Designing a minibinder against a TetR family regulator domain

The surface that the binder covers is mostly helical, with leucine, isoleucine and phenylalanine side chains bordered by glutamates, glutamines and arginines. It belongs to the C-terminal domain of a TetR-type transcriptional regulator from Dictyobacter kobayashii. The binder is a helical protein of 94 residues. All structures and binding outcomes here are computed, and none has been measured.

Target sequence: MDVLEHLTLEQAHPAAVLAELPGPRDLQTLRVALTMVAREILSVMMQPEYLALLRIIMAETPRFPQIGQLFKAAVPERGLTILATLLQQAREHKIVAEIDLDAVSHALLGGLLTYALLDVFFAGEDASPVALERADAIVEVMMRALAPAAI

Starting binder sequence: MSEVEELEDRLMEILSKLDPEVAELIFELIDIVARLLSFFGDDAEYEIDEAARILAEFIKEEMEKRGEEMSDEEFEALYELIKELIRAKKEEAQ

Co-folded model of the target and the binder:
């Protein structure tokens, strides 16, 4: 059973399954794996609890700088670890360009966060859930950066 | 009395030495973090551990600012209490 077939079985947490499997061996497999993780991250970032935590940390960090680390510990650290693992495995299999993989991870997370901020957190009464297909679009941008040698 | 209420009472006793606004912030952070971690299912123990350590260190620092020194034994007890509370609240949210 390849990685994609295993991940499409009704697993509650694709991220945990990805950590147990061999890394991606081609760009299409990498795209699917990144997409699954990115959709999960966007879904968490849109939760009222995540946005409430962000609101409190932004208000209180000037007085209590230490609590800013709760923001990283609660969500982004898990996502960054999984993304870093997938991308490092892709590099070991030589399927991605020579590019700063940490920068790719941060750009991907930043794009997802921006959707949650602009469409939900700052939208006021016009707030609406972000379509998960937006995660797919962000991943596609990253895949163009990761692809070896185009023109 | 529920497990959550018992753990909250124990934490409130410790936090009674802090500014009430700081104590309120700590309880609010614990509640939000526990609710957020409920989306990770049963394998959030690493995140629970990290959050509890950050909060215990924050509490220790705030107590020391008010002249209340915390021993290593007291810190470990506080850290474990916060872990138990986050875990119990996370299960309550699921």
């Amino acid at each position: 059973m390849d990685v994609l077939e295993h991940l499409t079985l009704e697993q509650a947490h694709p991220a945990a399954v990805l950590a147990e499997l061999p890394g991606p061996r081609d760009l299409q497999t990498l795209r699917v794996a990144l997409t699954m993780v990115a959709r999960e991250i966007l879904s968490v970032m849109m939760q009222p609890e995540y946005l409430a935590l962000l609101r409190i940390i932004m208000a209180e960090t000037p007085r209590f700088p230490q609590i800013g680390q709760l923001f990283k510990a609660a969500v982004p650290e898990r996502g960054l670890t999984i993304l870093a693992t997938l991308l490092q495995q892709a590099r070991e299999h030589k399927i991605v360009a020579e590019i700063d993989l940490d920068a790719v991870s941060h750009a991907l997370l930043g794009g997802l966060l921006t959707y949650a901020l602009l469409d939900v957190f700052f939208a006021g009464e016009d707030a609406s859930p972000v379509a998960l297909e937006r995660a797919d679009a962000i991943v596609e941008v990253m895949m163009r950066a990761l692809a070896p040698a185009a023109i | 009395m529920s497990e959550v209420e018992e753990l909250e009472d124990r934490l409130m006793e410790i936090l009674s030495k802090l500014d009430p606004e700081v104590a309120e912030l700590i309880f609010e952070l614990i509640d939000i973090v526990a609710r957020l971690l409920s989306f990770f299912g049963d394998d959030a123990e690493y995140e629970i551990d990290e959050a509890a350590r950050i909060l215990a260190e924050f509490i220790k620092e705030e107590m020391e600012k008010r002249g209340e020194e915390m021993s290593d034994e007291e810190f470990e007890a506080l850290y474990e209490l916060i872990k138990e509370l986050i875990r119990a609240k996370k299960e309550e949210a699921q």

At the start, the binder's second helix lays L25 on target E60 and F64, I32 on target E49, A52, L53 and I56, and L36 on target E49, Y50 and V75. Its third helix sets I54 and L55 against target L70, and F58 against target F64 and I67. Every edit is made in the binder, and each design is built from and compared with the current lead, the best sequence so far.

Design 1. With E28K/L29F/F39Q/Y46E, predicted affinity falls. L29 rests on target L70, and the larger F29 also reaches L53, I56, I57 and I67. However, Q39 only grazes target Q47, where F39 sat firmly, and binder I32 and R35 lose target E49. Binder E50 also comes near the like charge of target E77. These costs may outweigh the added hydrophobic contact.

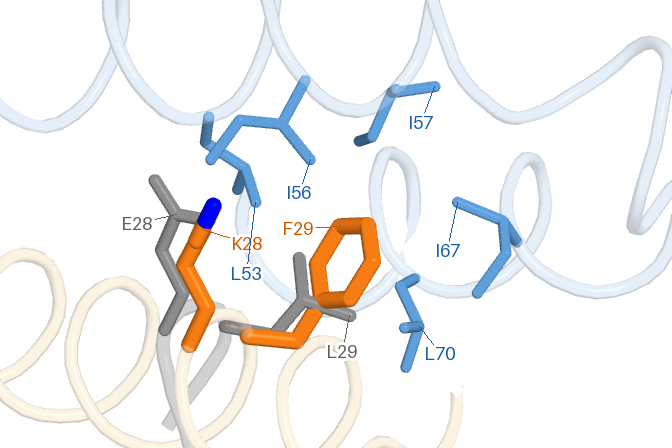
L29F and E28K near target L53, I56, I57, I67 and L70, with old side chains gray, new ones orange and target residues blue. Dashes in these pictures mark polar contacts in a single prediction; the description keeps to bonds found in a majority of the models.

Design 2. L36F/L55Y/F58Y/E61D lowers predicted affinity sharply, and no reliable complex is modelled. The edits enlarge side chains that lie against target Y50, V75, L70 and F64, and shorten the glutamate that hydrogen bonds to target Q66. Crowding is plausible, as is the cost of burying tyrosine hydroxyls.

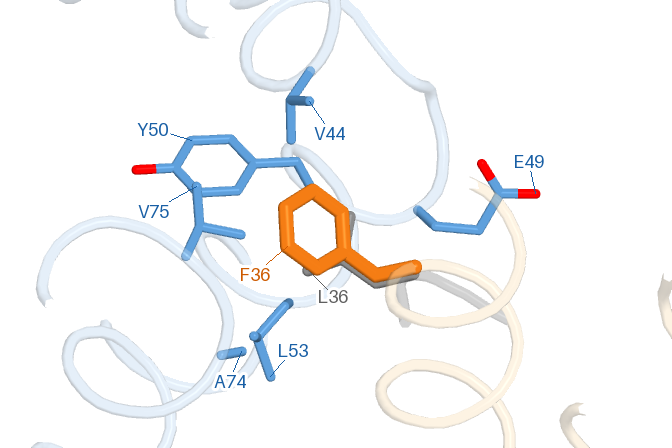
L36F, overlaid on the current lead's pose, with target E49, Y50, L53 and V75.

Design 3. For L25Q/L36G/E47Q/E62M, predicted affinity falls steeply and the binder's placement becomes uncertain. Q25 puts a polar amide where leucine met target F64, while G36 removes the side chain covering target Y50 and V75 and may loosen the helix. Q47 also gives up the charge that paired with target R78.

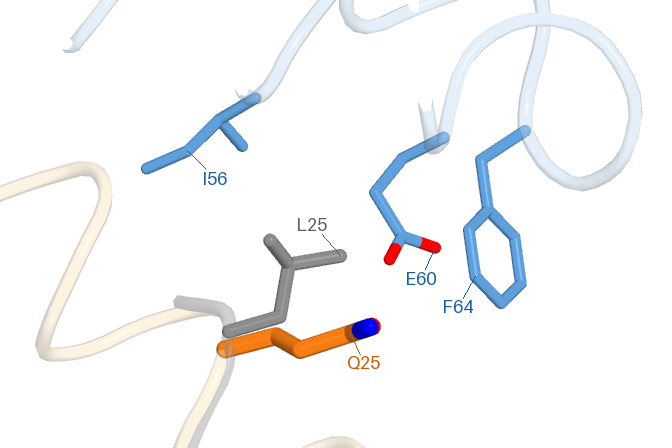
L25Q, overlaid on the current lead's pose, with target I56, E60 and F64.

Design 4. Y46F/E47A/E50Y/F58K also brings a large fall in predicted affinity, with no dependable binding mode. Binder Y46 and E50 make little contact, so the likelier causes lie elsewhere. A47 cannot form the salt bridge to target R78, and K58 brings a charge to the site where a ring covered target F64 and I67.

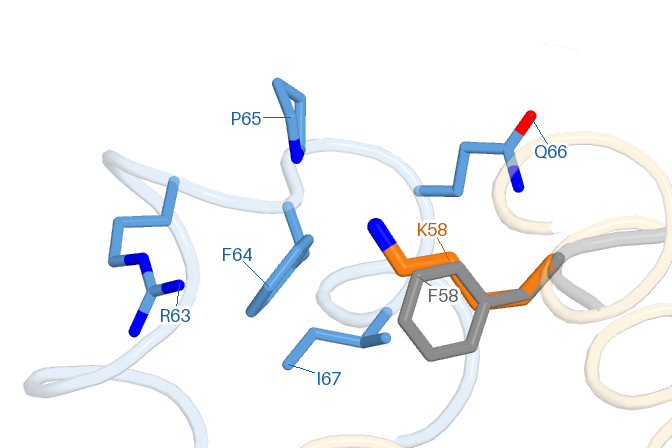
F58K, overlaid on the current lead's pose, with target R63, F64, Q66 and I67.

Design 5. L7Y/E28R/Y46R/F58L leaves predicted affinity about level. L58 keeps contact with target F64 but no longer reaches I67, and R28 lies on target I56 as the glutamate did. Y7 is away from the interface and R46 only brushes target T81. Position 58 appears to tolerate a smaller hydrophobic side chain, but the current lead stands.

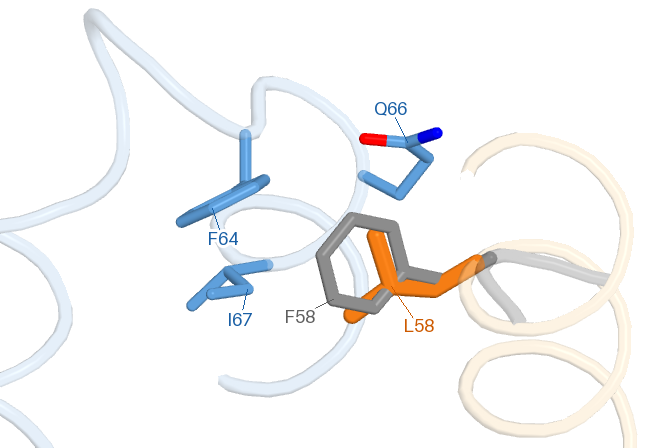
F58L with target F64, Q66 and I67.

Design 6. After E28K/F39I/I54L/E57L, predicted affinity is essentially unchanged. L54 meets target Q69 and L70 just as isoleucine did, and K28 stays on target I56. I39 keeps target Q47 and adds E49, while position 57 has no lasting contact in either form. Similar contacts give a similar result, and the edits are not kept.

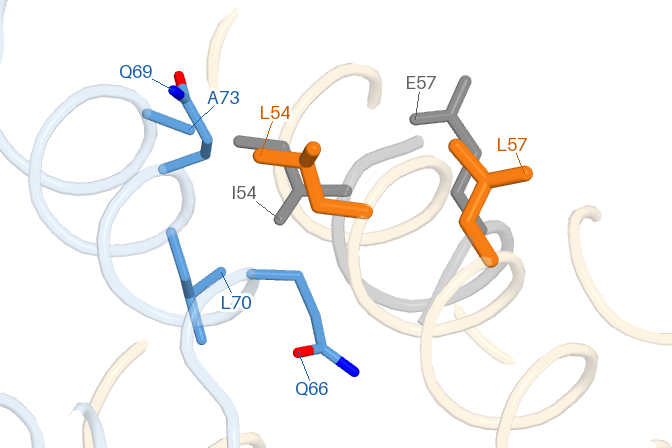
I54L and E57L with target Q66, Q69, L70 and A73.

Design 7. L25M/E28K/L36F/I54N makes predicted affinity fall a long way, and the binder shifts on the target. F36 leaves target E49 and Y50 for V44 and R78, retaining V75. M25 trades target E60 and F64 for I56 and I67, and polar N54 keeps only L70. Binder I32 loses target A52, and R35 loses target E49. The larger ring at 36 may force the move, and the new contacts apparently fail to compensate.

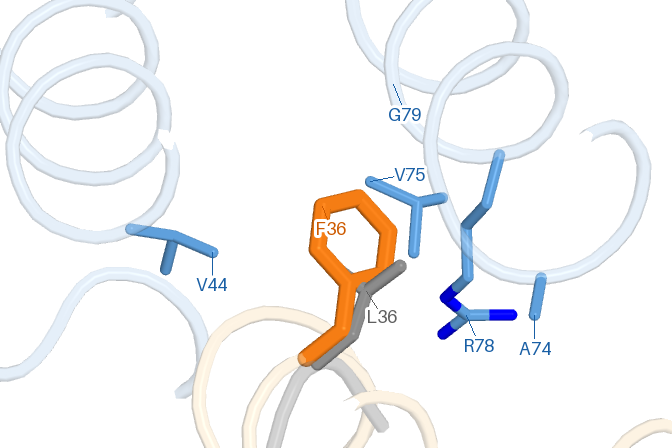
L36F, with the previous binder overlaid on the new pose, beside target V44, A74, V75 and R78.

Design 8. L29F/F39H/E47L/E62K produces a steep fall in predicted affinity and no trustworthy docking arrangement. The edits add bulk beside target L70, change the ring on target Q47, remove the salt bridge to target R78 and reverse a charge next to target F64. Their separate effects cannot be read from this design.

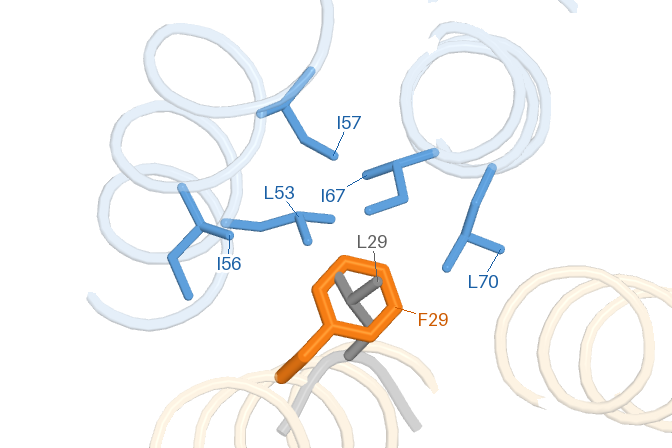
L29F with target L53, I56, I57, I67 and L70.

Design 9. With F40P/E47L/E50D/E62H, predicted affinity falls heavily, and the model cannot place the binder with confidence. Binder F40 and E47 both engage target R78, so that arginine loses a ring to lie against and a charge partner together. Proline lacks a backbone NH and may also distort the end of the second helix.

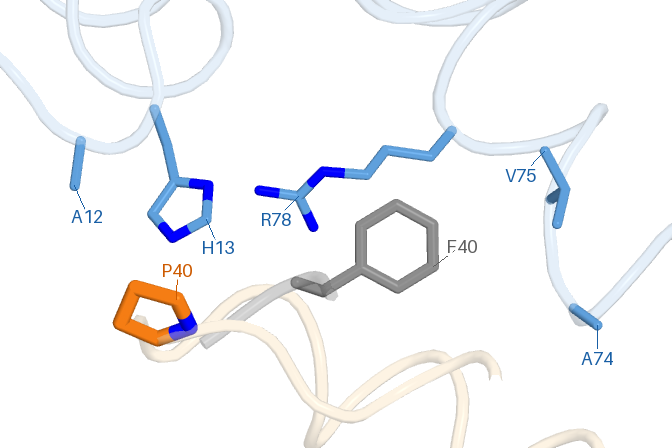
F40P, overlaid on the current lead's pose, with target H13, A74, V75 and R78.

Design 10. F27L/E28R/F39H/E50K raises predicted affinity. H39 preserves the ring contact with target Q47 and adds hydrogen bonds to Q47 and E49. Where E50 only skimmed target A73, K50 forms a salt bridge with target E77. R28 stays on target I56, and L27 makes no lasting contact. Better pairing with the polar rim probably explains the gain, though no edit is tested alone. This becomes the current lead, and all four edits carry forward.

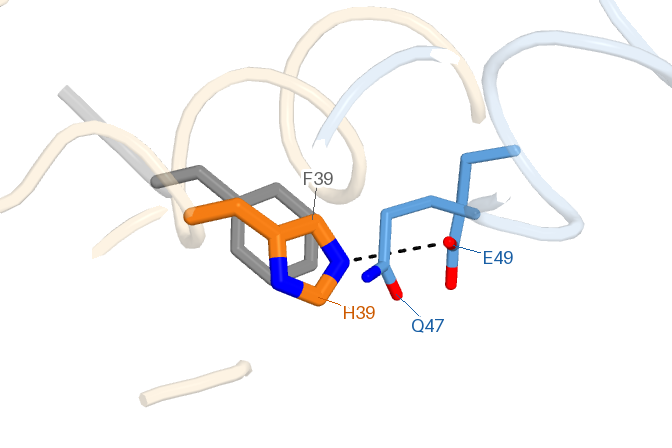
F39H with target Q47 and E49.

Design 11. With M1S/M12R/E47I/A51Q, predicted affinity rises again. A51 hardly reached target L70, whereas Q51 lies against it and hydrogen bonds to its backbone. I47 replaces the salt bridge to target R78 with nonpolar contact, while S1 and R12 are off the interface. An acid at 47 is therefore dispensable here, so its loss need not explain the earlier falls. These edits are kept in the new current lead.

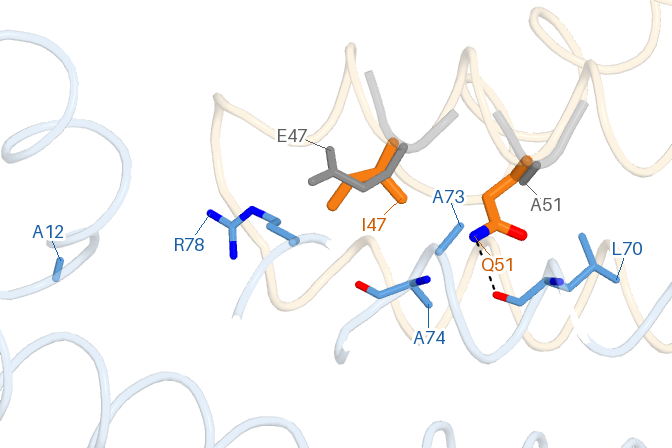
E47I and A51Q with target L70, A73, A74 and R78.

Design 12. L29F/I54W/E57R/E62L sends predicted affinity far below that of the current lead, leaving no convincing complex. Binder L29 and I54 both rest on target L70, and two aromatic replacements may overfill that space. L62 also replaces the glutamate lying against target F64.

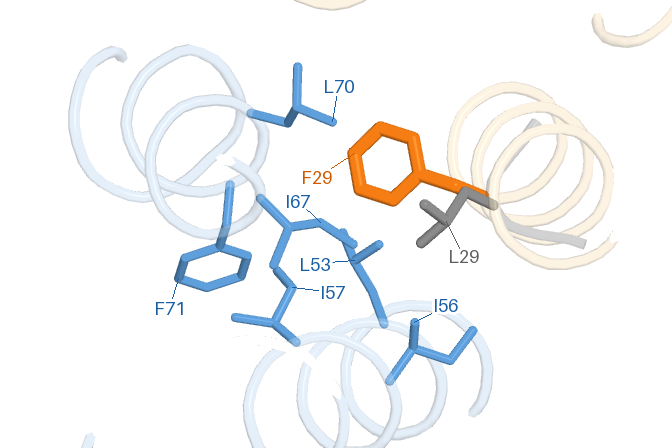
L29F with target L53, I56, I57, I67, L70 and F71.

Design 13. For E21I/R28H/R35M/F40Y, the fall in predicted affinity is large and the binding mode is unresolved. I21 cannot keep the salt bridge that E21 makes with target R63, and M35 removes a positive charge beside target E49. Y40 adds a hydroxyl to the ring that meets target V44 and R78. Weaker charge complementarity is one possible cause.

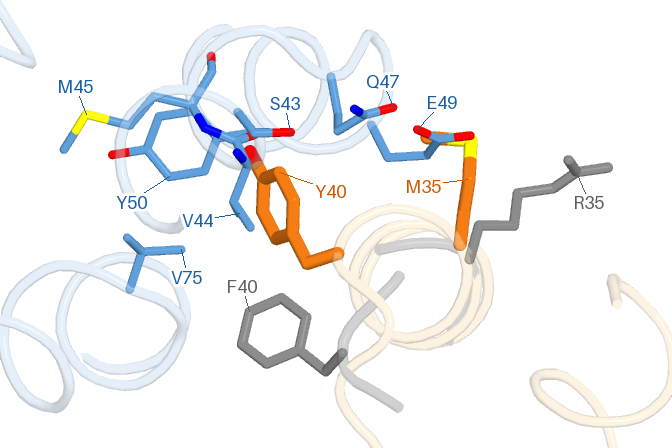
F40Y and R35M, overlaid on the current lead's pose, with target V44, Q47, E49 and Y50.

Design 14. R28G/V33K/G41S/E62L causes predicted affinity to fall sharply, with no reliable position for the binder. G28 has no side chain to cover target I56 and is a poor helix former. K33 introduces a charge where valine touched target L53, which is likely to be costly on so hydrophobic a patch.

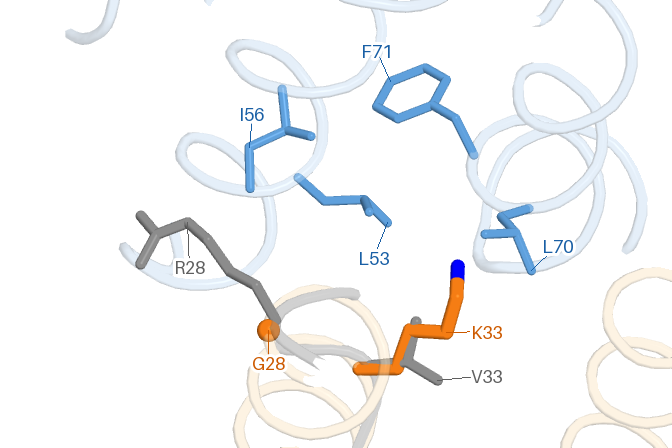
V33K and R28G, overlaid on the current lead's pose, with target L53, I56, L70 and F71.

Design 15. With L25F/R35A/E61M/E62D, predicted affinity again falls far, and the modelled complex is uncertain. F25 may be too bulky for the leucine's place against target E60 and F64. The shorter A35 and D62 may fail to reach target E49 and F64, respectively.

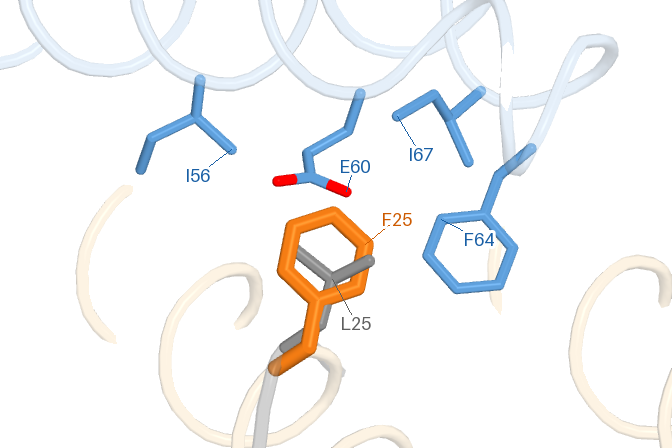
L25F with target I56, E60, F64 and I67.

Design 16. R28F/H39Y/E61S/E62L gives a large fall in predicted affinity, although most contacts persist. F28 lies on target I56, Y39 hydrogen bonds to target Q47 and E49, S61 hydrogen bonds to target Q66, and L62 meets target F64. Binder I32 loses target I56, but the contacts do not explain so large a fall.

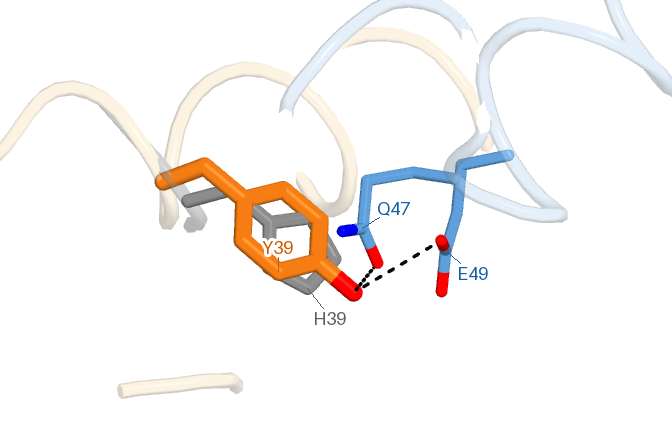
H39Y with target Q47 and E49.

Design 17. Under L29F/I32F/E57D/E62D, predicted affinity falls steeply and no credible binding mode remains. I32 fits among target E49, A52, L53 and I56, with L29 nearby on L70. Rings at both positions may hold the helix off the surface, and the two aspartates are weaker helix formers than the glutamates they replace.

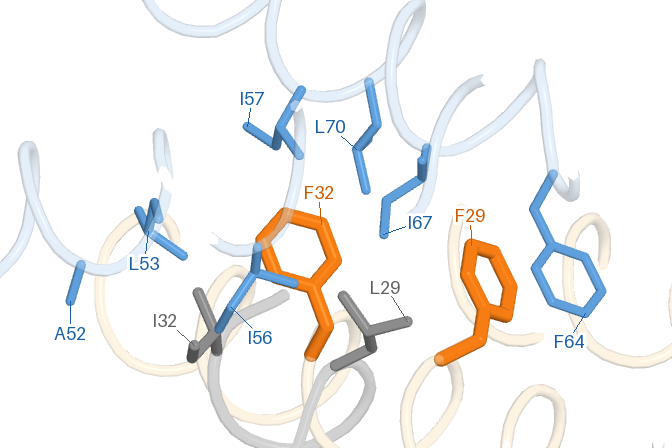
I32F and L29F with target A52, L53, I56, I57, I67 and L70.

The best design overall is design 11, whose predicted affinity is far above that of the starting binder and whose interface is modelled with confidence. It carries M1S/M12R/F27L/E28R/F39H/E47I/E50K/A51Q. In this complex, binder D43 supplies a salt bridge to target R78.

Final binder sequence: SSEVEELEDRLREILSKLDPEVAELILRLIDIVARLLSHFGDDAEYIIDKQARILAEFIKEEMEKRGEEMSDEEFEALYELIKELIRAKKEEAQ

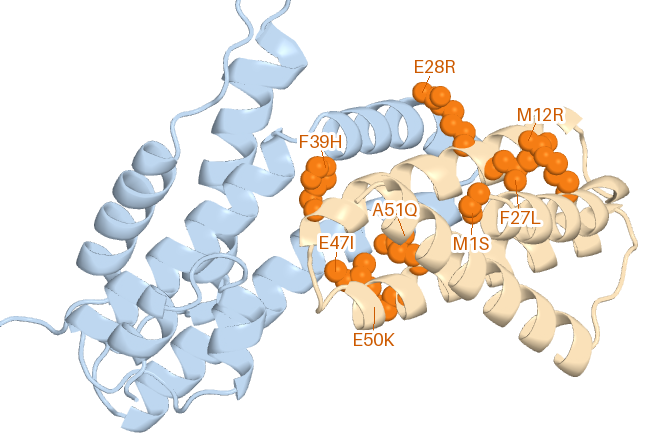
The whole final complex, with the target pale blue, the binder pale orange and side chains that differ from the start as orange spheres.

The predictions favor a binder that covers target L53, I56, F64, I67 and L70 with hydrophobic side chains of moderate size. Binder L25, L29, I32, V33, L36, I54 and L55 form this aliphatic center, flanked by F58 on target F64 and by F40 on target V44 and R78. Leucine appears acceptable at 54 or 58, and position 28 accommodates the long chain of glutamate, lysine or arginine over target I56.

At the rim, the predictions favor matched polar partners: binder H39 for target Q47 and E49, K50 for target E77, and Q51 for the backbone of target L70. The best design also keeps binder E21 by target R63, R35 by target E49, and D43 and I47 by target R78.

Aromatic replacements in the aliphatic center look best avoided, as do charges, polar amides or glycine there, and proline at 40. Binder E62, against target F64, is worth retaining, since every design that changes it has much lower predicted affinity. Because the edits always come in groups, these preferences are inferences about individual positions.